# Side-chain changes in a minibinder against a Variovorax magnesium transporter

The surface that this binder covers on its target, a magnesium transporter from Variovorax, is built mainly from helices, with a short stretch of loop alongside. It combines a nonpolar patch of proline, alanine and phenylalanine side chains with a series of aspartates and glutamates. The 87-residue minibinder meets it chiefly through helix 1, with further contacts from helix 2, strand 2 and a loop.

Target sequence: MKPPVAPEPLNPSQIELVLELLALRQLAPQETAAKFDRLTQVGVFSEAQQEAIEILFALDEDEIPDALFDFADDDARNLVRDALPHEARLSFVTR

Starting binder sequence: SSEAQARRNLRVWLEYARIRVERQPGVRLTMEIRRIYPVRDERGRLVRVVEVTVTFRFPDRPPEVDEYVVSLRAFREFRRLLIERLQ

Folding the sequences together gives this model.
């Protein structure tokens, strides 16, 4: 089986949307699915990016930060670090 | 613990599958997660597999019930299979 094709990295605006979806998913899964559907219909994410997001949501909670960091482009990675649990972000932010 | 967490995390994609399939005229779905368990893929990594019961409900005939075993990497394929079943 071939590994999945790597998507175009997510830019800062796309990362903000993914973070919103991640936050919403714990409280309102129906609203989360509807929002993802609207975003895909208007073309915010490529097909490969959509697949990556679907995989991200299926990961265990402790796997999500590293996976999201890997999906983000260089400009978006500070947003991911800021969104991670406080203890983990402090160890990588180089205070 | 991990089954309950995985059930909550996957509910989004089951809802998304339902939304996409219910675009087909004259059908509604009920989906129930029966089990979630880890298996090892060909690289030795743990992958979660979901056993799901799908009930297809129609206005003018009895509901039809199918059972699916779906890996996390195959959720897009699962959605496609549900749509194709209705055609």
């Amino acid at each position: 089986m071939k590994p999945p094709v790597a998507p175009e990295p997510l830019n800062p605006s796309q990362i903000e949307l993914v973070l919103e979806l991640l936050a919403l998913r714990q409280l309102a899964p129906q609203e989360t699915a509807a929002k993802f559907d609207r975003l895909t219909q208007v073309g915010v994410f490529s097909e490969a990016q959509q697949e990556a997001i679907e995989i991200l949501f299926a990961l265990d909670e402790d796997e999500i930060p590293d996976a999201l960091f890997d999906f983000a482009d260089d400009d978006a990675r500070n947003l991911v670090r800021d969104a991670l649990p406080h203890e983990a972000r402090l160890s990588f932010v180089t205070r | 613990s991990s089954e309950a967490q995985a059930r909550r995390n996957l509910r989004v994609w089951l809802e998304y599958a339902r939304i996409r399939v219910e675009r087909q005229p004259g059908v509604r779905l009920t989906m129930e997660i029966r089990r979630i368990y880890p298996v090892r893929d060909e690289r030795g990594r743990l992958v979660r597999v979901v056993e799901v019961t799908v009930t297809f409900r129609f206005p003018d005939r009895p509901p039809e019930v199918d059972e699916y075993v779906v890996s996390l990497r195959a959720f897009r394929e699962f959605r496609r299979l549900l749509i194709e079943r209705l055609q």

All structures and binding changes here are computed by a predictive model, not measured. Each step makes one change to the parent, the best design up to that point, and is judged against it.

## Trp13→Leu

The predicted status of Trp13→Leu is diminished affinity relative to the parent. In helix 1 of the starting binder, Trp13 lies against the target's Glu54 and hydrogen-bonds to its backbone. Leucine is smaller and has no side-chain donor, and the variant cannot be placed on the target with confidence. In this parent, the indole's contacts may help to seat the helix.

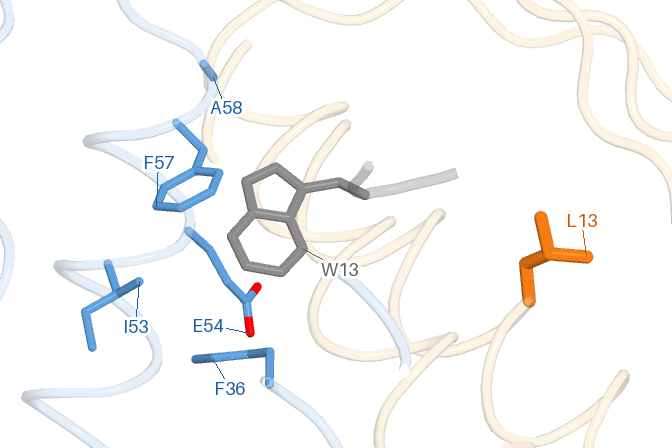
Trp13→Leu overlaid on the parent's pose, with the old side chain in gray, the new one in orange, and target residues including Phe36, Glu54 and Phe57 in blue. Dashes in these pictures mark polar contacts in a single prediction; the text follows the consensus of the predictions, so the two can differ.

## Leu72→Lys

Following Leu72→Lys, the complex with the target is predicted to be less stable. Leu72, in a binder loop, rests on the target's Ala58, whereas the lysine variant has no reliable binding orientation. An alanine methyl group offers nothing to a charged amine, so the loss of a compact nonpolar contact is a likely cause.

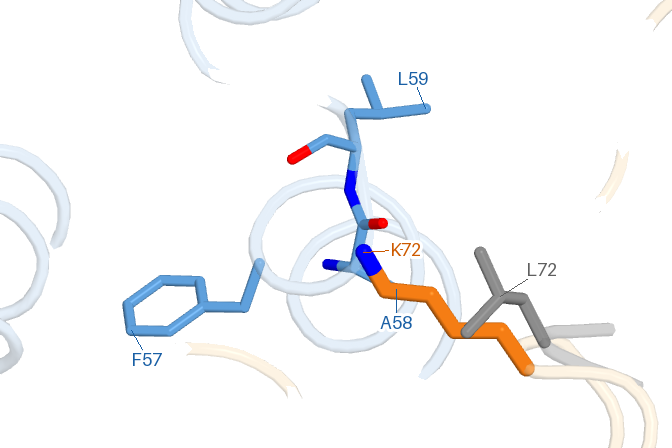
Leu72→Lys superimposed on the parent's pose, beside target Phe57, Ala58 and Leu59.

## Arg76→Phe

When Arg76→Phe is applied, contact with the target is expected to weaken. From binder helix 2, Arg76 forms salt bridges with the target's Glu47 and Glu54 and lies along Glu51 and Glu54. With phenylalanine, the arrangement of the complex becomes uncertain. The ring supplies bulk but no positive charge, which this cluster of carboxylates probably requires.

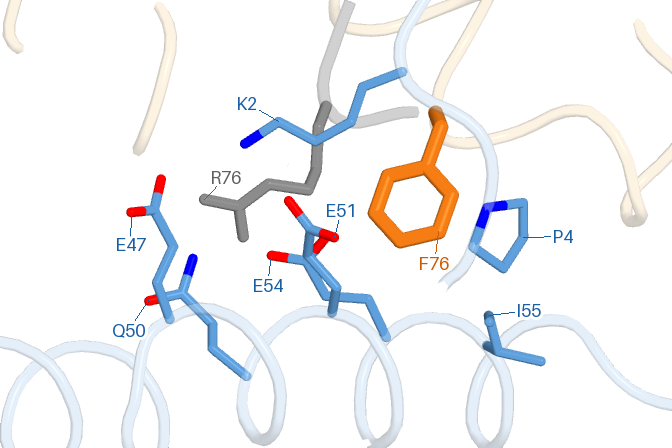
Arg76→Phe among target residues including Glu47, Glu51 and Glu54.

## Arg20→Trp

The modelled interaction made by the Arg20→Trp variant loses strength against the parent. Arg20, in binder helix 1, only grazes the target's Asp37, yet the variant has no dependable placement. So slight a contact does not explain the result, although longer-range attraction between arginine and the acidic surface may contribute.

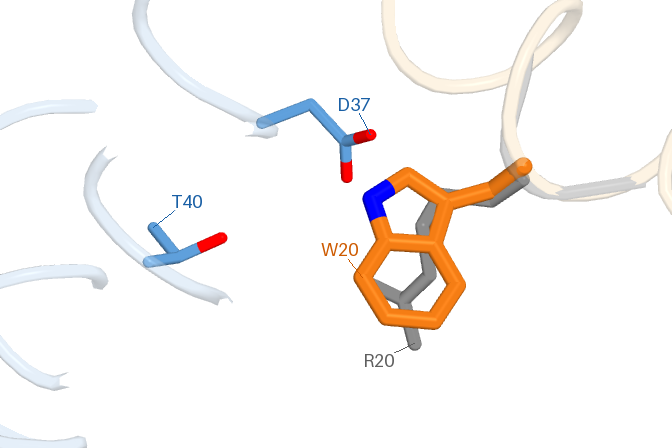
Arg20→Trp overlaid on the parent's pose, near target Asp37 and Thr40.

## Arg23→Leu

Per the model, Arg23→Leu probably lowers affinity for the target. Arg23, further along binder helix 1, makes a salt bridge with the target's Asp37. Leucine can neither pair with a carboxylate nor hydrogen-bond to it, which may be why the model no longer settles on a bound arrangement.

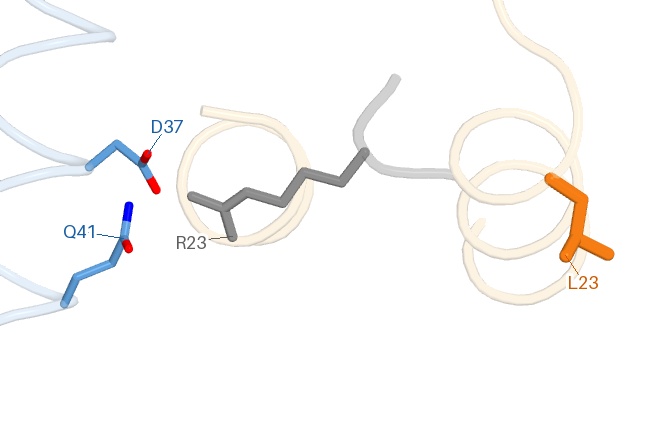
Arg23→Leu set on the parent's pose, with target Asp37 and Gln41.

## Asn9→Arg

For Asn9→Arg, the computed status is reduced affinity compared with the parent. Asn9, early in binder helix 1, hydrogen-bonds to the target's Gln26, while the variant's contacts cannot be assigned with confidence. A short, neutral amide can both donate and accept hydrogen bonds at close range. Arginine may be too long for this site, and it brings a positive charge near the target's Arg25.

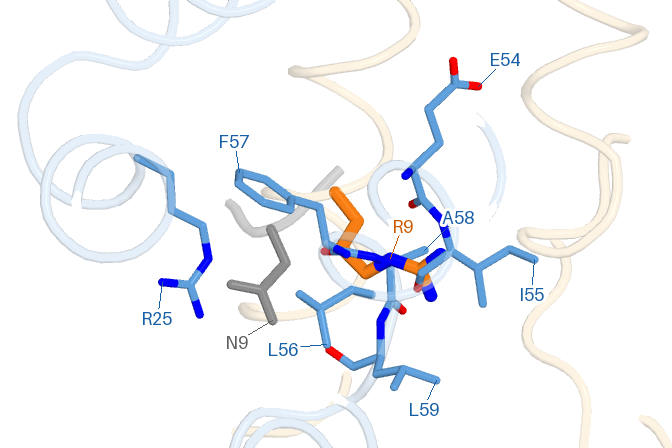
Asn9→Arg overlaid on the parent's pose, with target Arg25 and the stretch from Glu54 to Leu59.

## Arg76→Asn

Following Arg76→Asn, the modelled complex is less stable. The binder gives up the side chain that pairs with the target's Glu47 and Glu54, and its position becomes doubtful. Asparagine is polar, but short and uncharged. Taken with the phenylalanine result, this suggests that neither polarity nor bulk replaces arginine's charge and reach.

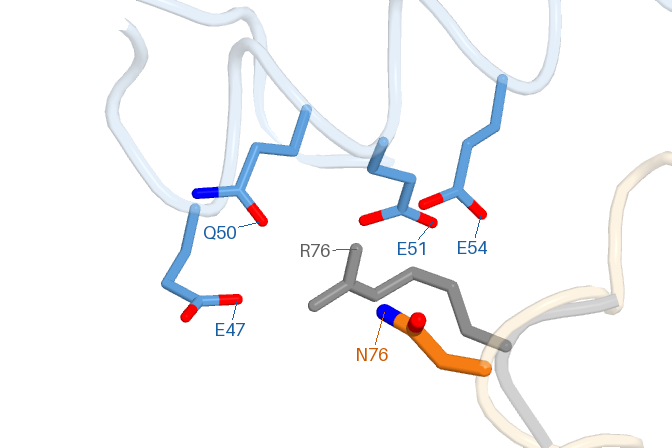
Arg76→Asn superimposed on the parent's pose, facing target Glu47, Gln50, Glu51 and Glu54.

## Leu72→Ala

When Leu72→Ala is applied, binding is predicted to weaken. Alanine keeps the binder's loop position nonpolar but lacks the branch with which leucine reaches the target's Ala58, and no trustworthy bound structure emerges. Since lysine also fares worse, the position appears to favor a side chain that is both hydrophobic and reasonably large.

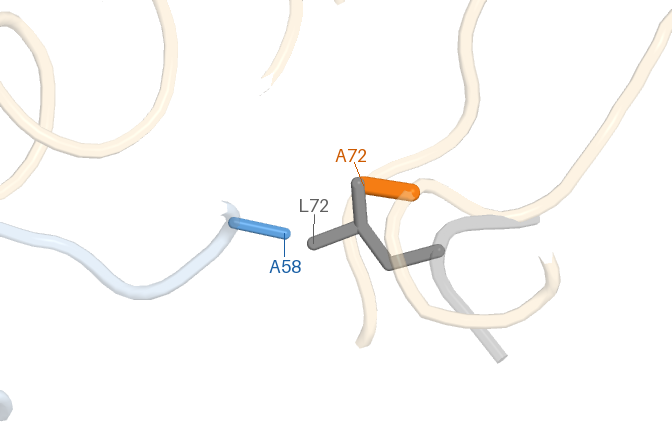
Leu72→Ala set on the parent's pose, opposite target Ala58.

## Tyr16→Ile

The interaction made by the Tyr16→Ile variant is predicted to be weaker than the parent's. Tyr16, midway along binder helix 1, lies against the target's Phe36 and Asp37, but the variant's placement is unresolved. Tyrosine plausibly suits these mixed neighbors because it joins an aromatic ring to a polar hydroxyl. Isoleucine removes both features, so this step cannot separate their roles.

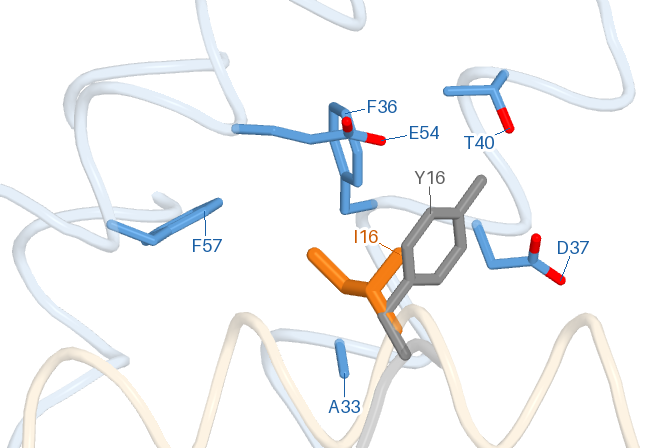
Tyr16→Ile with target residues including Phe36, Asp37 and Glu54.

## Val12→Ala

According to the model, Val12→Ala probably reduces affinity. Val12 of binder helix 1 nestles among the target's Arg25, Pro29, Thr32, Ala33 and Phe57. The alanine variant is not confidently docked. Removing valine's methyl groups would be expected to leave this largely nonpolar hollow underfilled, a cost that alanine's greater helix propensity apparently does not repay.

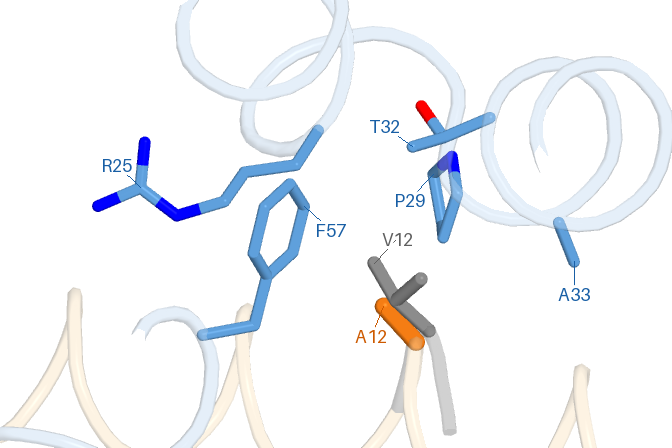
Val12→Ala overlaid on the parent's pose, surrounded by target Arg25, Pro29, Thr32, Ala33 and Phe57.

## Arg23→His

The predicted status of Arg23→His is lower affinity than the parent's. In place of the salt bridge between binder Arg23 and target Asp37, the model offers no definite contacts. Histidine can hydrogen-bond, but it is shorter and mostly uncharged at neutral pH. As with leucine, the missing ion pair is the simplest explanation.

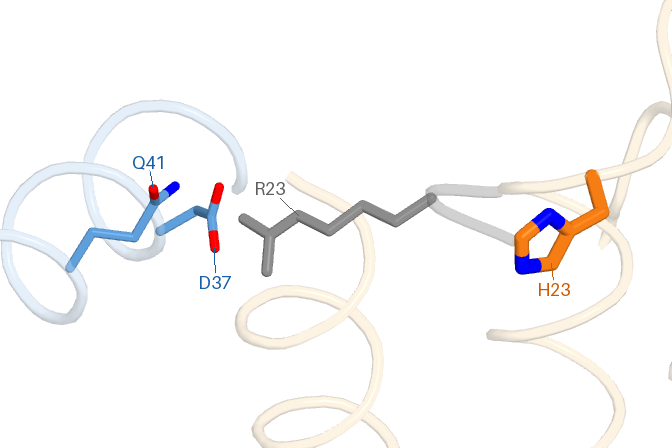
Arg23→His superimposed on the parent's pose, near target Asp37 and Gln41.

## Arg11→Glu

Following Arg11→Glu, the complex is predicted to be more stable. Position 11 of binder helix 1 touches the target's Pro29 with either side chain, and the differences appear elsewhere. Binder Gln5 now meets target Glu61, binder Glu15 meets target Ala33, and binder Arg73 forms a salt bridge with target Glu63.

The benefit therefore seems indirect. Helix 1 is rich in arginine, and a glutamate one turn from the binder's Arg7 and Arg8 could replace repulsion with attraction, steadying the helix. This variant becomes the parent.

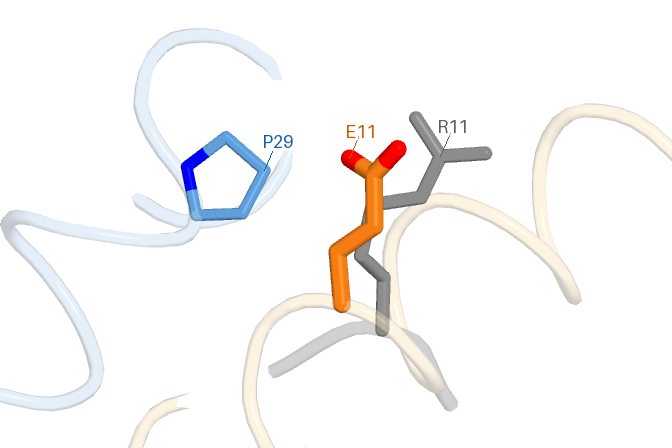
Arg11→Glu beside target Pro29.

## Arg79→Lys

When Arg79→Lys is applied to the new parent, contact with the target is expected to weaken greatly. Arg79 of binder helix 2 forms a salt bridge with the target's Glu54, whereas the lysine variant has no well-defined binding mode. Because the charge is conserved, geometry is the likely issue. Arginine reaches further, and its flat guanidinium group can engage both oxygens of a carboxylate.

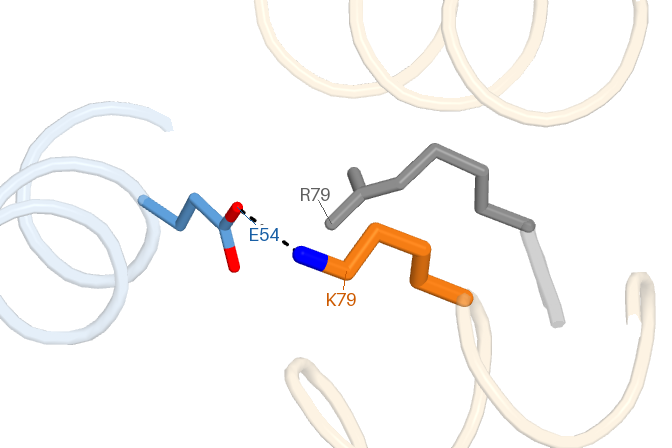
Arg79→Lys next to target Glu54.

## Ile19→Arg

The computed interaction of the Ile19→Arg variant loses strength against the parent. Ile19, on binder helix 1, covers the target's Ala33, Ala34 and Asp37. Although arginine could in principle pair with that aspartate, the variant yields no convincing complex. The alanines are probably better served by a compact hydrophobic partner, and the binder already has Arg23 close to the aspartate.

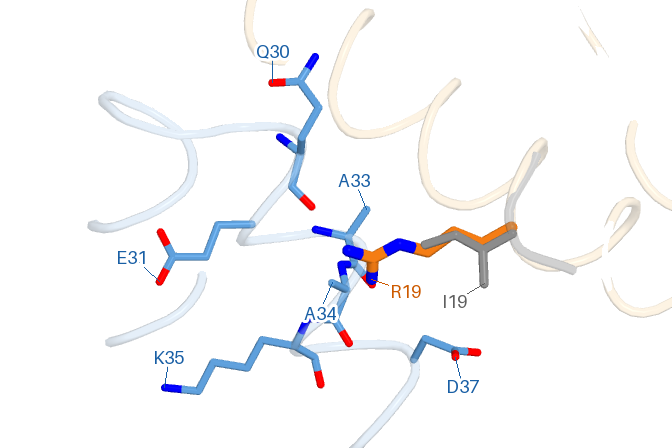
Ile19→Arg set on the parent's pose, with target residues including Ala33, Ala34, Lys35 and Asp37.

## Trp13→Leu in the Glu11 parent

Per the model, Trp13→Leu now probably boosts affinity by a large margin. In this parent, binder Trp13 lies against the target's Phe36, Glu54 and Phe57, without the backbone hydrogen bond it makes in the starting design. Leucine settles instead on target Phe57 and Ala58, a good match for an aliphatic side chain. Binder Asn9 also gains contact with target Phe57 and a hydrogen bond to the backbone of target Leu59, while binder Tyr16 reaches target Glu54. The smaller residue may let helix 1 sit closer.

The same change is unfavorable in the first step, and the two parents differ only by Arg11→Glu. The predicted value of a side chain thus depends on the sequence around it. Arg11→Glu + Trp13→Leu is carried forward.

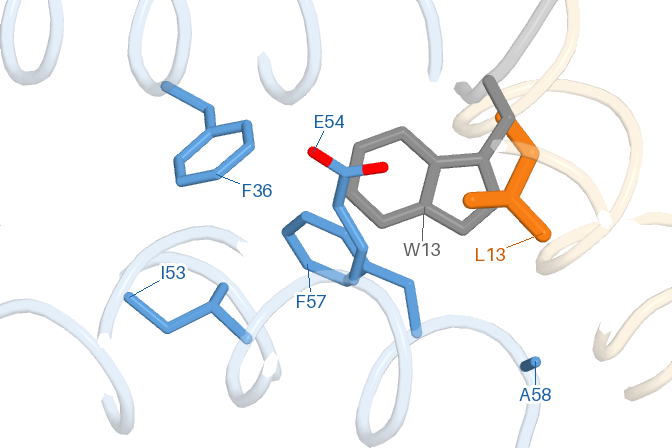
Trp13→Leu with target Phe36, Ile53, Glu54, Phe57 and Ala58.

## Arg20→Leu

For Arg20→Leu, the computed status is sharply diminished affinity. Binder Arg20 again makes only glancing contact with the target's Asp37, yet leucine leaves the binder without a secure placement. Direct contacts do not account for so large an effect. Both tryptophan and leucine exchange a charge for a hydrophobic group, which is consistent with an electrostatic role but does not establish one.

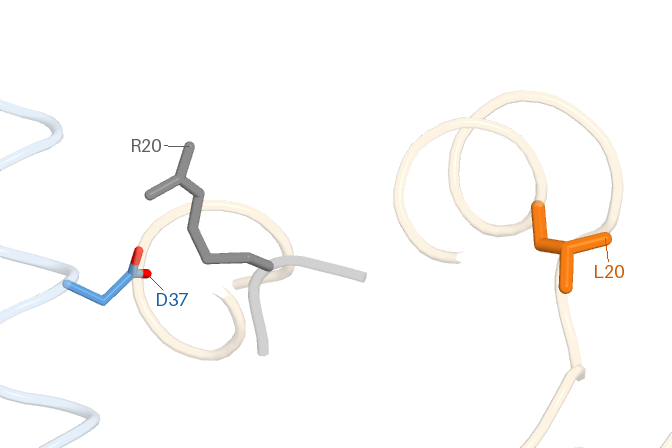
Arg20→Leu overlaid on the parent's pose, near target Asp37.

## Tyr16→Phe

Following Tyr16→Phe, the modelled complex is much less stable. The binder's new phenylalanine keeps tyrosine's contacts with the target's Phe36, Asp37 and Glu54, and binder Arg20 even gains a salt bridge to that aspartate. The contacts therefore leave the loss unexplained. The hydroxyl, which isoleucine also lacks, appears to matter, perhaps because a polar tip is better tolerated beside acidic residues.

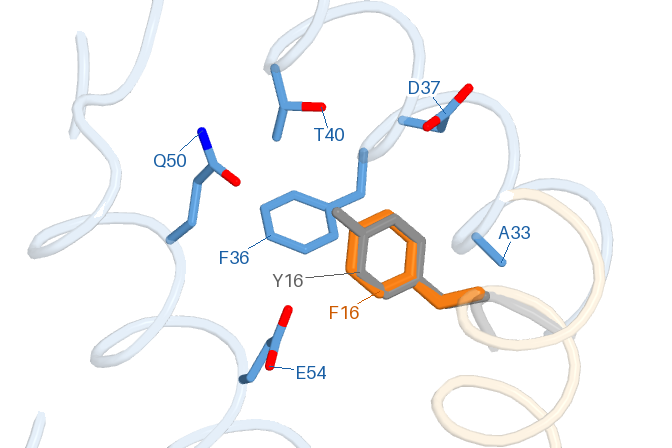
Tyr16→Phe among target residues including Phe36, Asp37, Gln50 and Glu54.

## Leu10→Ala

When Leu10→Ala is applied, contact with the target is expected to strengthen. Leu10 of binder helix 1 touches the target's Ala58 in the starting design, but it has no persistent partner in the present parent, and neither does the alanine that replaces it. The new contact lies elsewhere, between binder Arg8 and target Pro29. Any benefit is presumably indirect, with a small, helix-favoring residue allowing the helix to adjust. The parent becomes Leu10→Ala + Arg11→Glu + Trp13→Leu.

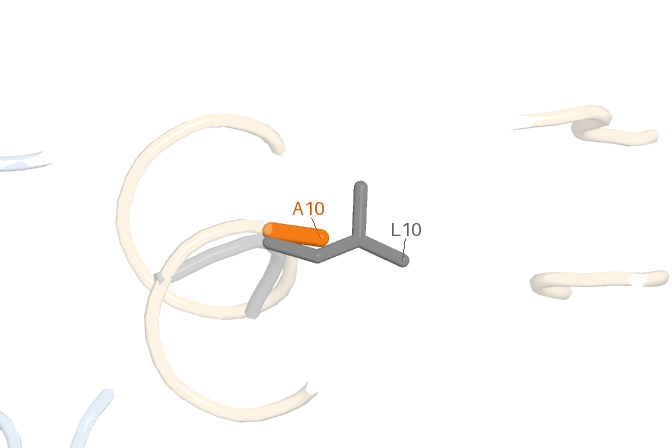
Leu10→Ala, with no target residue near enough to be drawn.

## Arg80→Trp

The interaction made by the Arg80→Trp variant is predicted to lose strength against the parent. Neither side chain at this position in binder helix 2 engages the target consistently. However, binder Val12 loses its contact with target Arg25, and binder Arg76 no longer lies closely against target Glu54. The bulky indole may shift how the binder sits, and the change is not kept.

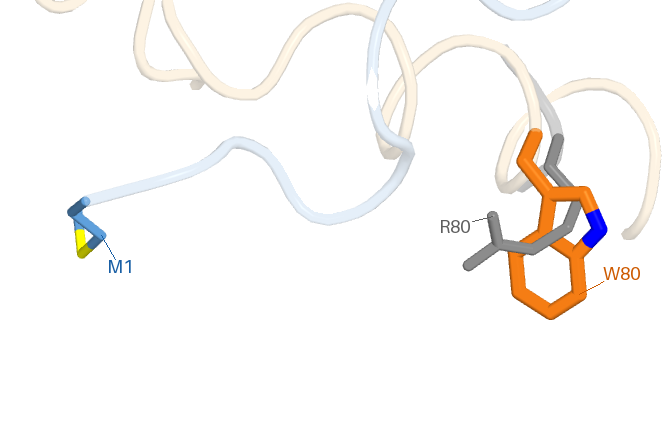
Arg80→Trp with target Met1.

## Leu10→Ala + Arg11→Glu + Trp13→Leu

The best design of the series carries Leu10→Ala + Arg11→Glu + Trp13→Leu, all in helix 1. Its predicted binding is far better than that of the starting design, and its interface is modelled with confidence.

Final binder sequence: SSEAQARRNAEVLLEYARIRVERQPGVRLTMEIRRIYPVRDERGRLVRVVEVTVTFRFPDRPPEVDEYVVSLRAFREFRRLLIERLQ

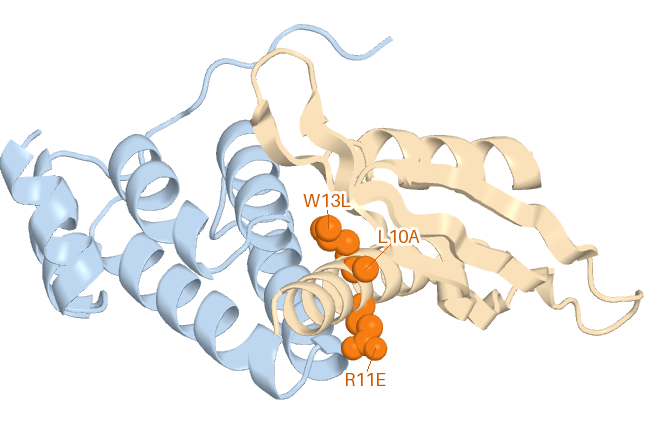
The whole final complex, with the target in pale blue, the binder in pale orange, and the side chains of Leu10→Ala + Arg11→Glu + Trp13→Leu as orange spheres.

## What the target wants from a binder

The predictions favor a helix that lays compact hydrophobic side chains on the target's nonpolar patch. Binder Val12 fits between target Pro29, Thr32 and Phe57, binder Leu13 covers target Phe57 and Ala58, and binder Ile19 covers target Ala33 and Ala34. Polar groups accompany them: the short amide of binder Asn9 hydrogen-bonds to target Arg25 and to the target backbone from Phe57 to Leu59, and binder position 16 prefers tyrosine with its hydroxyl intact. Alanine at binder position 10 and glutamate at 11 seem to help indirectly, and the advantage of Leu13 is seen only with Glu11 present.

For the acidic part of the surface, the predictions favor arginine. Binder Arg23 pairs with target Asp37, binder Arg76 with target Glu47 and Glu54, and binder Arg79 with target Glu54, where even lysine is a poor substitute. Binder Arg48 pairs with target Asp60, although no step tests it. The binder's Arg20 is preferred despite its marginal contact, as is its Leu72, at least in the starting design.

On the binder, the predictions disfavor neutralizing the tested arginines that face acidic residues, shrinking Val12 or Leu72, placing long cationic side chains at positions 9, 19 or 72, and introducing tryptophan at 20 or 80. Each preference is established in a particular parent and may shift when neighboring residues change.